Mutations in an antibody Fv directed at Arabidopsis DHAR1

A surface that mixes carboxylates, nonpolar side chains and exposed loop backbone poses a chemical problem: a binder has to cover the nonpolar parts while replacing the hydrogen bonds that the polar parts lose when water leaves. The C-terminal domain of the Arabidopsis thaliana glutathione S-transferase DHAR1 presents such a site. Every structure and outcome here is computed rather than measured, and changes in binding reflect how a structure prediction model rates each variant's interface.

The target sequence is: YPDPPLKTPAEFASVGSNIFGTFGTFLKSKDSNDGSEHALLVELEALENHLKSHDGPFIAGERVSAVDLSLAPKLYHLQVALGHFKSWSVPESFPHVHNYMKTLFSLDSFEKTKTEEKYVISGWAPKVNP

The starting antibody Fv is: VH: EVQLVQSGAEVKKPGESLKISCKGSGYTSTHVVIGWVRQMPGKGLEWMGIILIRFSDTRYSPSFQGQVTISADKSITTAYLQWSSLKASDTAMYYCARQESYATNSPLELWGQGTLVTVSS VL: DIVMTQTPLSSPVTLGQPASISCRSSQSLLHGDGNTYLSWLQQRPGQPPRLLIYEVSNRFSGVPDRFSGSGAGTDFTLKISRVEAEDVGVYYCMQNVQRPKTFGGGTKVEIK

Here is the predicted structure of the unmutated complex.
Amino acid sequence: YPDPPLKTPAEFASVGSNIFGTFGTFLKSKDSNDGSEHALLVELEALENHLKSHDGPFIAGERVSAVDLSLAPKLYHLQVALGHFKSWSVPESFPHVHNYMKTLFSLDSFEKTKTEEKYVISGWAPKVNP
Amino acid sequence: EVQLVQSGAEVKKPGESLKISCKGSGYTSTHVVIGWVRQMPGKGLEWMGIILIRFSDTRYSPSFQGQVTISADKSITTAYLQWSSLKASDTAMYYCARQESYATNSPLELWGQGTLVTVSS
Amino acid sequence: DIVMTQTPLSSPVTLGQPASISCRSSQSLLHGDGNTYLSWLQQRPGQPPRLLIYEVSNRFSGVPDRFSGSGAGTDFTLKISRVEAEDVGVYYCMQNVQRPKTFGGGTKVEIK
Repeated sequence: YPDPPLKTPAEFASVGSNIFGTFGTFLKSKDSNDGSEHALLVELEALENHLKSHDGPFIAGERVSAVDLSLAPKLYHLQVALGHFKSWSVPESFPHVHNYMKTLFSLDSFEKTKTEEKYVISGWAPKVNP
Repeated sequence: EVQLVQSGAEVKKPGESLKISCKGSGYTSTHVVIGWVRQMPGKGLEWMGIILIRFSDTRYSPSFQGQVTISADKSITTAYLQWSSLKASDTAMYYCARQESYATNSPLELWGQGTLVTVSS
Repeated sequence: DIVMTQTPLSSPVTLGQPASISCRSSQSLLHGDGNTYLSWLQQRPGQPPRLLIYEVSNRFSGVPDRFSGSGAGTDFTLKISRVEAEDVGVYYCMQNVQRPKTFGGGTKVEIK
């Protein structure tokens, strides 16, 4: 990164903040009727609506900031782990989330530091199947 | 108790449009996933696709992509299967069925009664 | 697509006797989560399909215990321990590992 990333404006600092928690609950769930998938979908819809209603490509505008850097690894883990353990992907009806993920995962700083998919999977496996 | 009620039988001519429905009741939430299954006369079952009703998010079997439209009205918890131009080969029984989850591994747990569509000159 | 193959095509059975239906998949139905996603459906004459068995061996709510499922990998079996008149119909296996979901060709159970 340049030293340091831009600070996120306070009004946007909590955007997407519940995604990782709801992702983890859904990923570990053994009961498809416990509401965990719905809870995650609500949080992803909120992110979709934010991205749709604000100029992008990032949460706070045209420049990456702290909230984007926090969300990038979380959305990457979500994509990889839910894909593997649940055969699940973000709904096609959330195109702004899809585009945002493409943008984040294409950042040079993310590409050079991301964990390989096999290690994401092996890291989650004990938590999914304790 | 969750139930799926489908619209009544249809008799159509080739080239006509058609929209059939599958209404759910007894749900405690709007998180409803409905699949469509075709059964041609005297044949087995074919999965056509699914819809997550709340977001109108659809996925199609490759065999049915571009051949039909799956849609929904979440305000009445109803899924639809629609043709813009029917063919005689569309003559079949069409079932809707509910999945508990949008995940691929979720089975088709609850089935509607079926809608017979007959397309003939 | 995963191809599902059922045998026999037709299974005439004496009332009160067992029936056994085989299903073979073109690839393993073992999922990355350690579970195997094979279901069995029953379609009685003139009725919609209904779920009998999910995840190889779990009976769905309201399904009599004379129905049992077994198998692993690519080979699966549905057994009816004592066939009753209401068991007449066509039975389908179904995989839920990948889209498109696919069904076996069906096995007709009938009283001889």

Numbering runs sequentially along each chain, not by an antibody scheme. Each design is made from and compared with the best so far, called the template.

The first design carries heavy-chain D57I and Y102K. Asp57, in CDR-H2, lies against target Pro91 and Ser93 and hydrogen-bonds to Ser93 and the backbone of Glu92 and Ser93. Tyr102, in CDR-H3, touches target Pro91 and bonds through its backbone to Glu37. The pair comes out far behind in the prediction, with no reliable placement on the target. Isoleucine cannot accept the loop's hydrogen bonds and lysine offers the proline no ring, so either could be responsible.

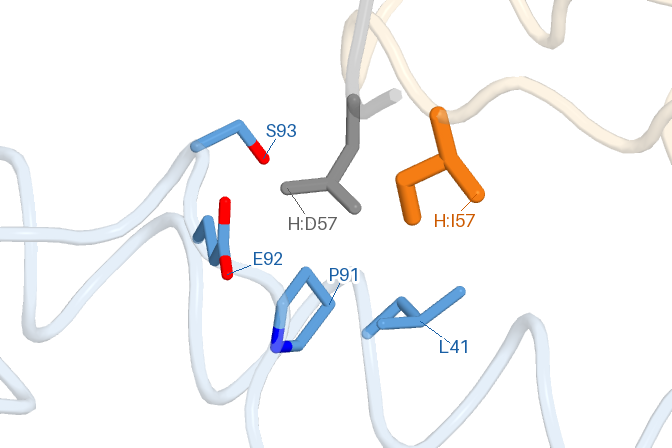
Heavy-chain D57I near target Leu41, Pro91, Glu92 and Ser93, with the old side chain gray, the new one orange and target residues blue. The close-ups each come from a single predicted structure, whose polar contacts are dashed; the text counts only contacts that most of the models share.

Next, heavy-chain H31Y is paired with light-chain D33N. His31, in CDR-H1, hydrogen-bonds to target Glu37 and rests against it and His38, while Asp33, in CDR-L1, only grazes target Phe85 and Asn129. This design comes out slightly ahead and becomes the template. Tyr31 keeps the histidine's contacts and reaches target Leu41, and Asn33 settles against target His84 and Phe85, bonding to the Phe85 backbone. The larger ring and the amide, which unlike a carboxylate can donate a hydrogen bond, may both contribute.

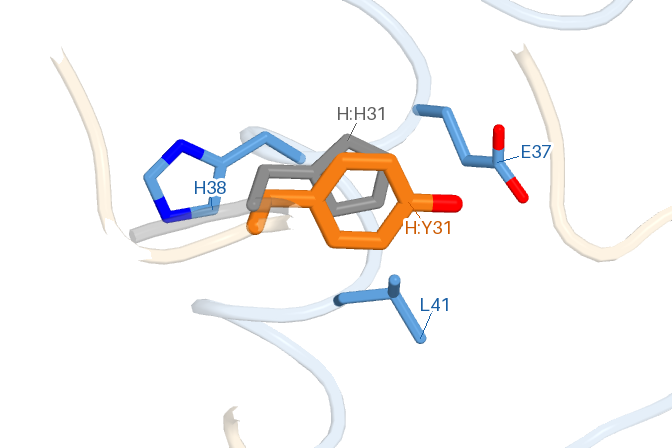
Heavy-chain H31Y beside target Glu37, His38 and Leu41.

Heavy-chain E100Q alters a residue that touches target Ser32 and hydrogen-bonds to target Asn33, and light-chain N33V removes the amide bonded to the target's Phe85 backbone. The prediction comes out about level, and the template stays. Gln100 keeps its hydrogen bond, while Val33 meets target Phe85, Ala125 and Asn129. New packing may offset the lost backbone bond.

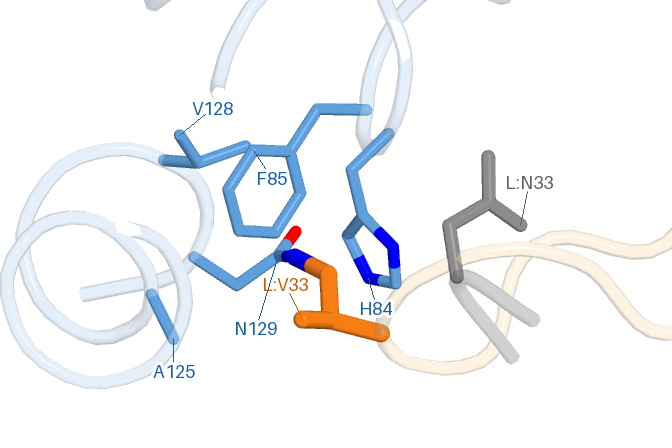
Light-chain N33V with target His84, Phe85, Ala125, Val128 and Asn129.

Heavy-chain S29Q and R98W replace residues that merely brush target His38 and Asn33, respectively. Together they leave the prediction essentially unchanged, and neither is kept. Gln29 gains a hydrogen bond to target Asn33, but Trp98 finds no steady partner. Elsewhere, polar contacts are both gained and lost, and may cancel.

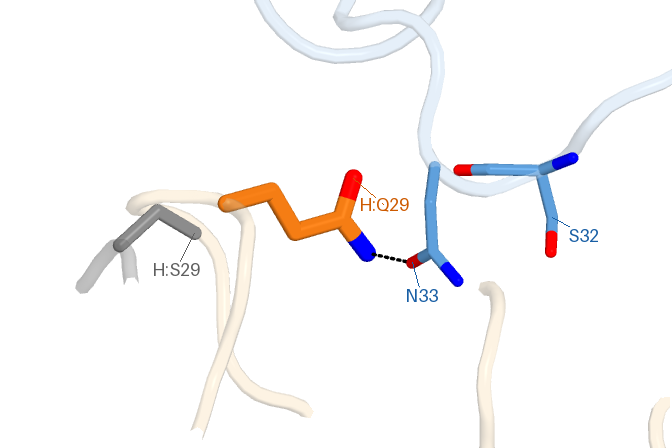
Heavy-chain S29Q near target Ser32 and Asn33, with the old binder laid onto the new pose.

Another design combines heavy-chain S101V with light-chain N33L. Ser101 hydrogen-bonds to target Glu37, and the light-chain asparagine to the backbone of target Phe85. The prediction puts it far behind the template and settles on no dependable pose. Since valine at light-chain 33 is tolerated, suspicion falls on losing the hydroxyl beside the target's carboxylate, although the bulkier leucine may share the blame.

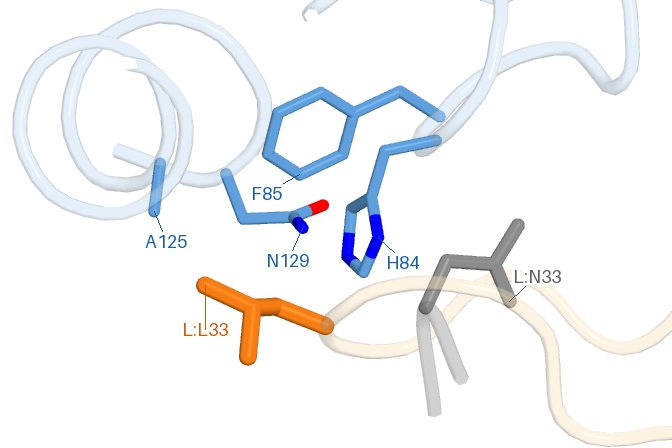
Light-chain N33L with target His84, Phe85, Ala125 and Asn129.

Heavy-chain T104I is made alone, at a residue whose backbone hydrogen-bonds to that of target Ser87. It comes out roughly even and is not carried forward. Ile104 makes the same bond, as one would expect of a contact that does not use the side chain.

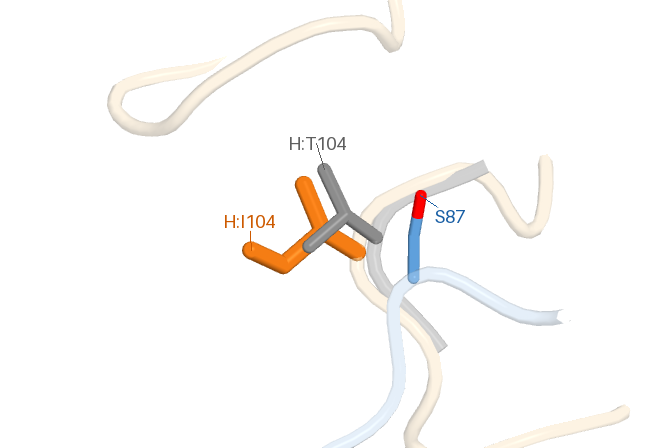
Heavy-chain T104I beside target Ser87.

Heavy-chain F55H and R59H both lie in CDR-H2. Phe55 sits against target Leu41, Glu45 and Phe94, whereas Arg59 only skims Ser89, Val90 and Glu92. This design comes out behind in the prediction. His55 hydrogen-bonds to target Glu45 and still touches Phe94 but loses Leu41, and His59 rests on target Glu92. A polar ring probably suits the leucine and phenylalanine patch less well, though the loss of the arginine may also matter.

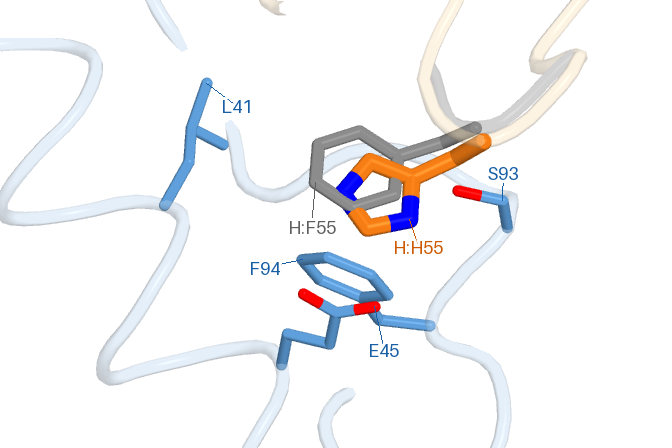
Heavy-chain F55H among target Leu41, Glu45, Ser93 and Phe94.

Heavy-chain D57E lengthens the side chain that holds the target's Pro91 to Ser93 loop, and light-chain N33D restores aspartate at the position touching target His84 and Phe85. The result falls behind the template, without a trustworthy pose. Glutamate keeps the charge, so a need for aspartate's shorter reach is one explanation. The missing light-chain amide is another.

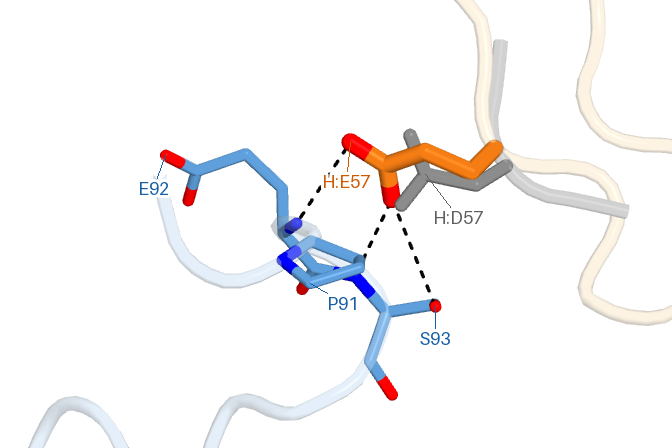
Heavy-chain D57E beside target Pro91, Glu92 and Ser93.

Light-chain N33Q, on its own, extends the amide that touches target His84 and Phe85 and bonds to the Phe85 backbone. In the prediction it comes out behind. Gln33 lies against target Phe85 and Lys86 without making that bond, and heavy-chain Thr104 loses its backbone bond to target Ser87. Although other contacts form, the extra methylene appears to put the amide out of register and shift the neighbouring loop.

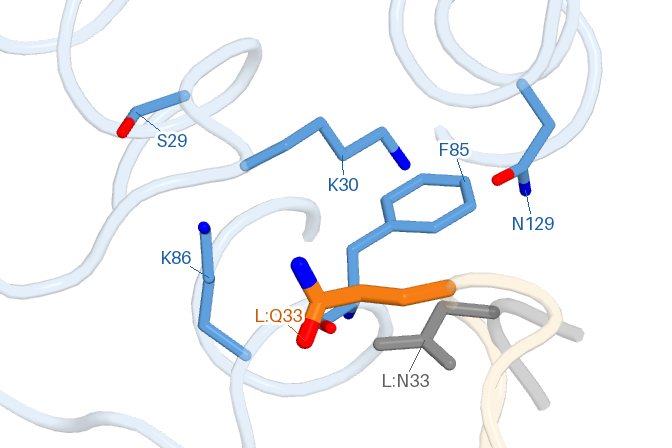
Light-chain N33Q near target Ser29, Lys30, Phe85, Lys86 and Asn129, with the old binder laid onto the new pose.

Heavy-chain A103S is then combined with light-chain H31F. Ala103 touches target Trp88, and light-chain His31 hydrogen-bonds to target Ser87. The design comes out ahead in the prediction, and both mutations enter the template. Ser103 bonds to the backbone of target Lys86, Phe31 rests on target Ser87, and heavy-chain Tyr102 now contacts target Trp88. The small hydroxyl plausibly satisfies an exposed backbone group, but this design alone cannot separate the two mutations.

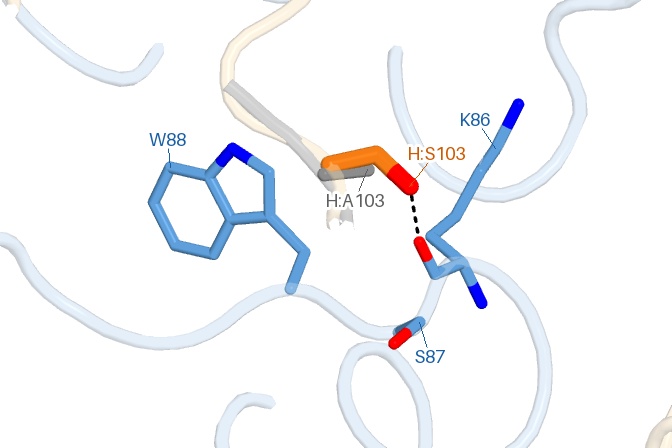
Heavy-chain A103S with target Lys86, Ser87 and Trp88.

Heavy-chain R54K and S101Q change the partners of two glutamates on a target helix: Arg54 forms a salt bridge with Glu45, and Ser101 a hydrogen bond with Glu37. This pair lands far behind, and its pose is uncertain. Lysine keeps the charge and glutamine can still donate a hydrogen bond, so size and geometry are the likelier problem, at either position or both.

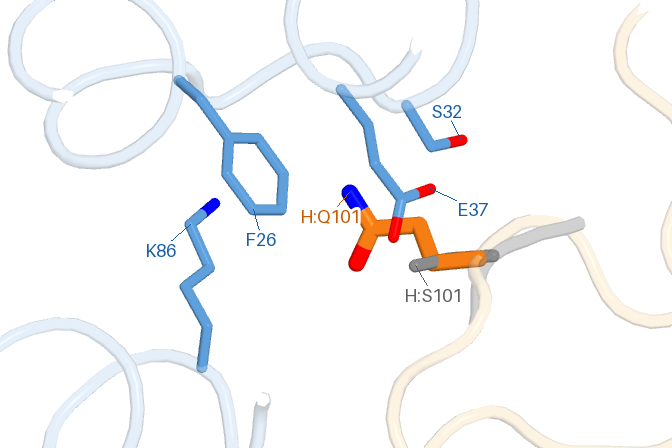
Heavy-chain S101Q near target Phe26, Ser32, Glu37 and Lys86.

Light-chain F31H returns histidine to the place where phenylalanine rests on target Ser87. It comes out about level, so the template keeps phenylalanine. His31 regains its hydrogen bond to that serine, and either ring seems to serve. Because this reversal retains heavy-chain Ser103 at little predicted cost, A103S probably accounts for the earlier gain.

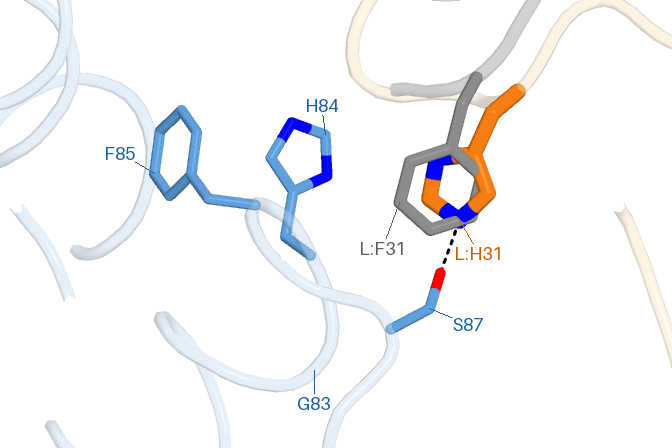
Light-chain F31H with target Gly83, His84, Phe85 and Ser87.

Heavy-chain Y31F removes a single hydroxyl. In the current template, Tyr31 lies against target His38, Leu41 and Val42 and bonds to His38 through its backbone. The mutation comes out ahead in the prediction and is kept. Phe31 stays on target His38 and Leu41, and heavy-chain Phe55 regains a contact with Leu41 that the previous template lacks. The hydroxyl, no longer bonded to target Glu37 in that template, may be a liability beside nonpolar side chains.

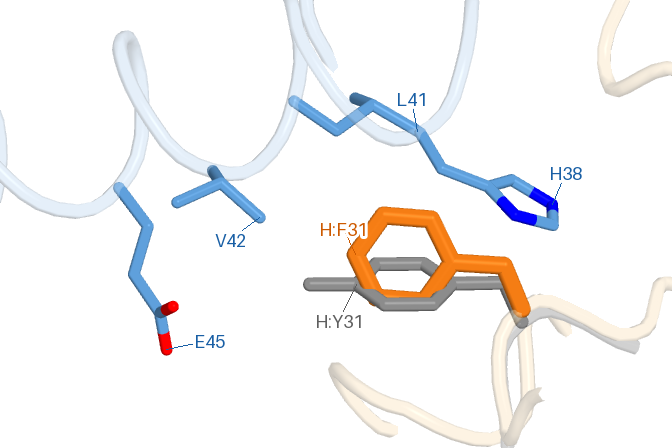
Heavy-chain Y31F beside target His38, Leu41, Val42 and Glu45.

Heavy-chain D57R reverses the charge of the residue bonded to target Glu92 and Ser93, while heavy-chain T104Y enlarges the one paired with the backbone of target Ser87. The design comes out far behind, with no credible pose. Arginine's side chain cannot accept the hydrogen bonds that aspartate does, which is a likely cause. Tolerance of isoleucine at position 104, however, does not guarantee room for tyrosine.

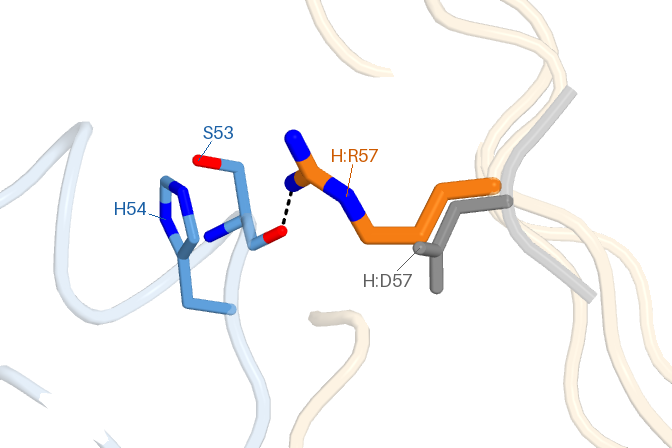
Heavy-chain D57R with target Ser53 and His54, the old binder laid onto the new pose.

Heavy-chain N105P is joined by light-chain N33D. Asn105 touches target Ser87, and light-chain Asn33 touches target Phe85 and bonds to its backbone. The prediction places this pair far behind and gives no reliable pose. Proline may distort CDR-H3, and aspartate gives up a hydrogen-bond donor. The starting design docks with that aspartate, which points toward the proline without isolating it.

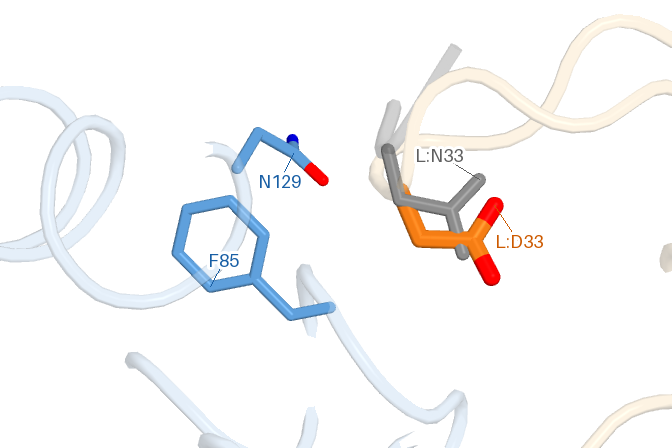
Light-chain N33D near target Phe85 and Asn129, with the old binder laid onto the new pose.

The best design overall is the template produced by heavy-chain Y31F. Relative to the start, it carries heavy-chain H31F and A103S and light-chain H31F and D33N. It comes out far ahead of the start in the prediction, with a moderately confident interface.

Its sequence is: VH: EVQLVQSGAEVKKPGESLKISCKGSGYTSTFVVIGWVRQMPGKGLEWMGIILIRFSDTRYSPSFQGQVTISADKSITTAYLQWSSLKASDTAMYYCARQESYSTNSPLELWGQGTLVTVSS VL: DIVMTQTPLSSPVTLGQPASISCRSSQSLLFGNGNTYLSWLQQRPGQPPRLLIYEVSNRFSGVPDRFSGSGAGTDFTLKISRVEAEDVGVYYCMQNVQRPKTFGGGTKVEIK

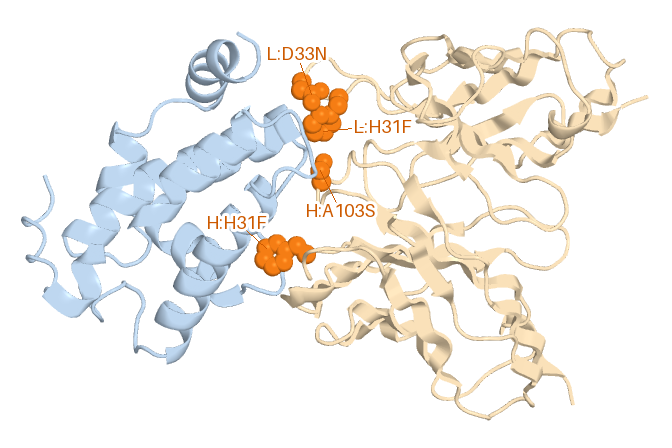
The whole final complex, with the target pale blue, the binder pale orange and side chains that differ from the start as orange spheres.

The predictions favor a binder that covers the target's Leu41 patch with nonpolar rings, phenylalanine at heavy-chain 31 and probably 55, and meets exposed backbone with short polar side chains. These are heavy-chain Asp57 at target Glu92 and Ser93, heavy-chain Ser103 at target Lys86, and light-chain Asn33 at target Phe85, where valine also seems tolerated. They also favor keeping heavy-chain Arg54 and Ser101 opposite target Glu45 and Glu37, and heavy-chain Tyr102 against target Trp88 and Pro91, although support for these three, Phe55 and Asp57 comes only from paired mutations. Light-chain 31 accepts histidine or phenylalanine, and heavy-chain 104 threonine or isoleucine. The predictions argue against lengthening the short hydrogen-bonding side chains, even with similar chemistry, against adding polarity over the nonpolar patch, and tentatively against proline at heavy-chain 105.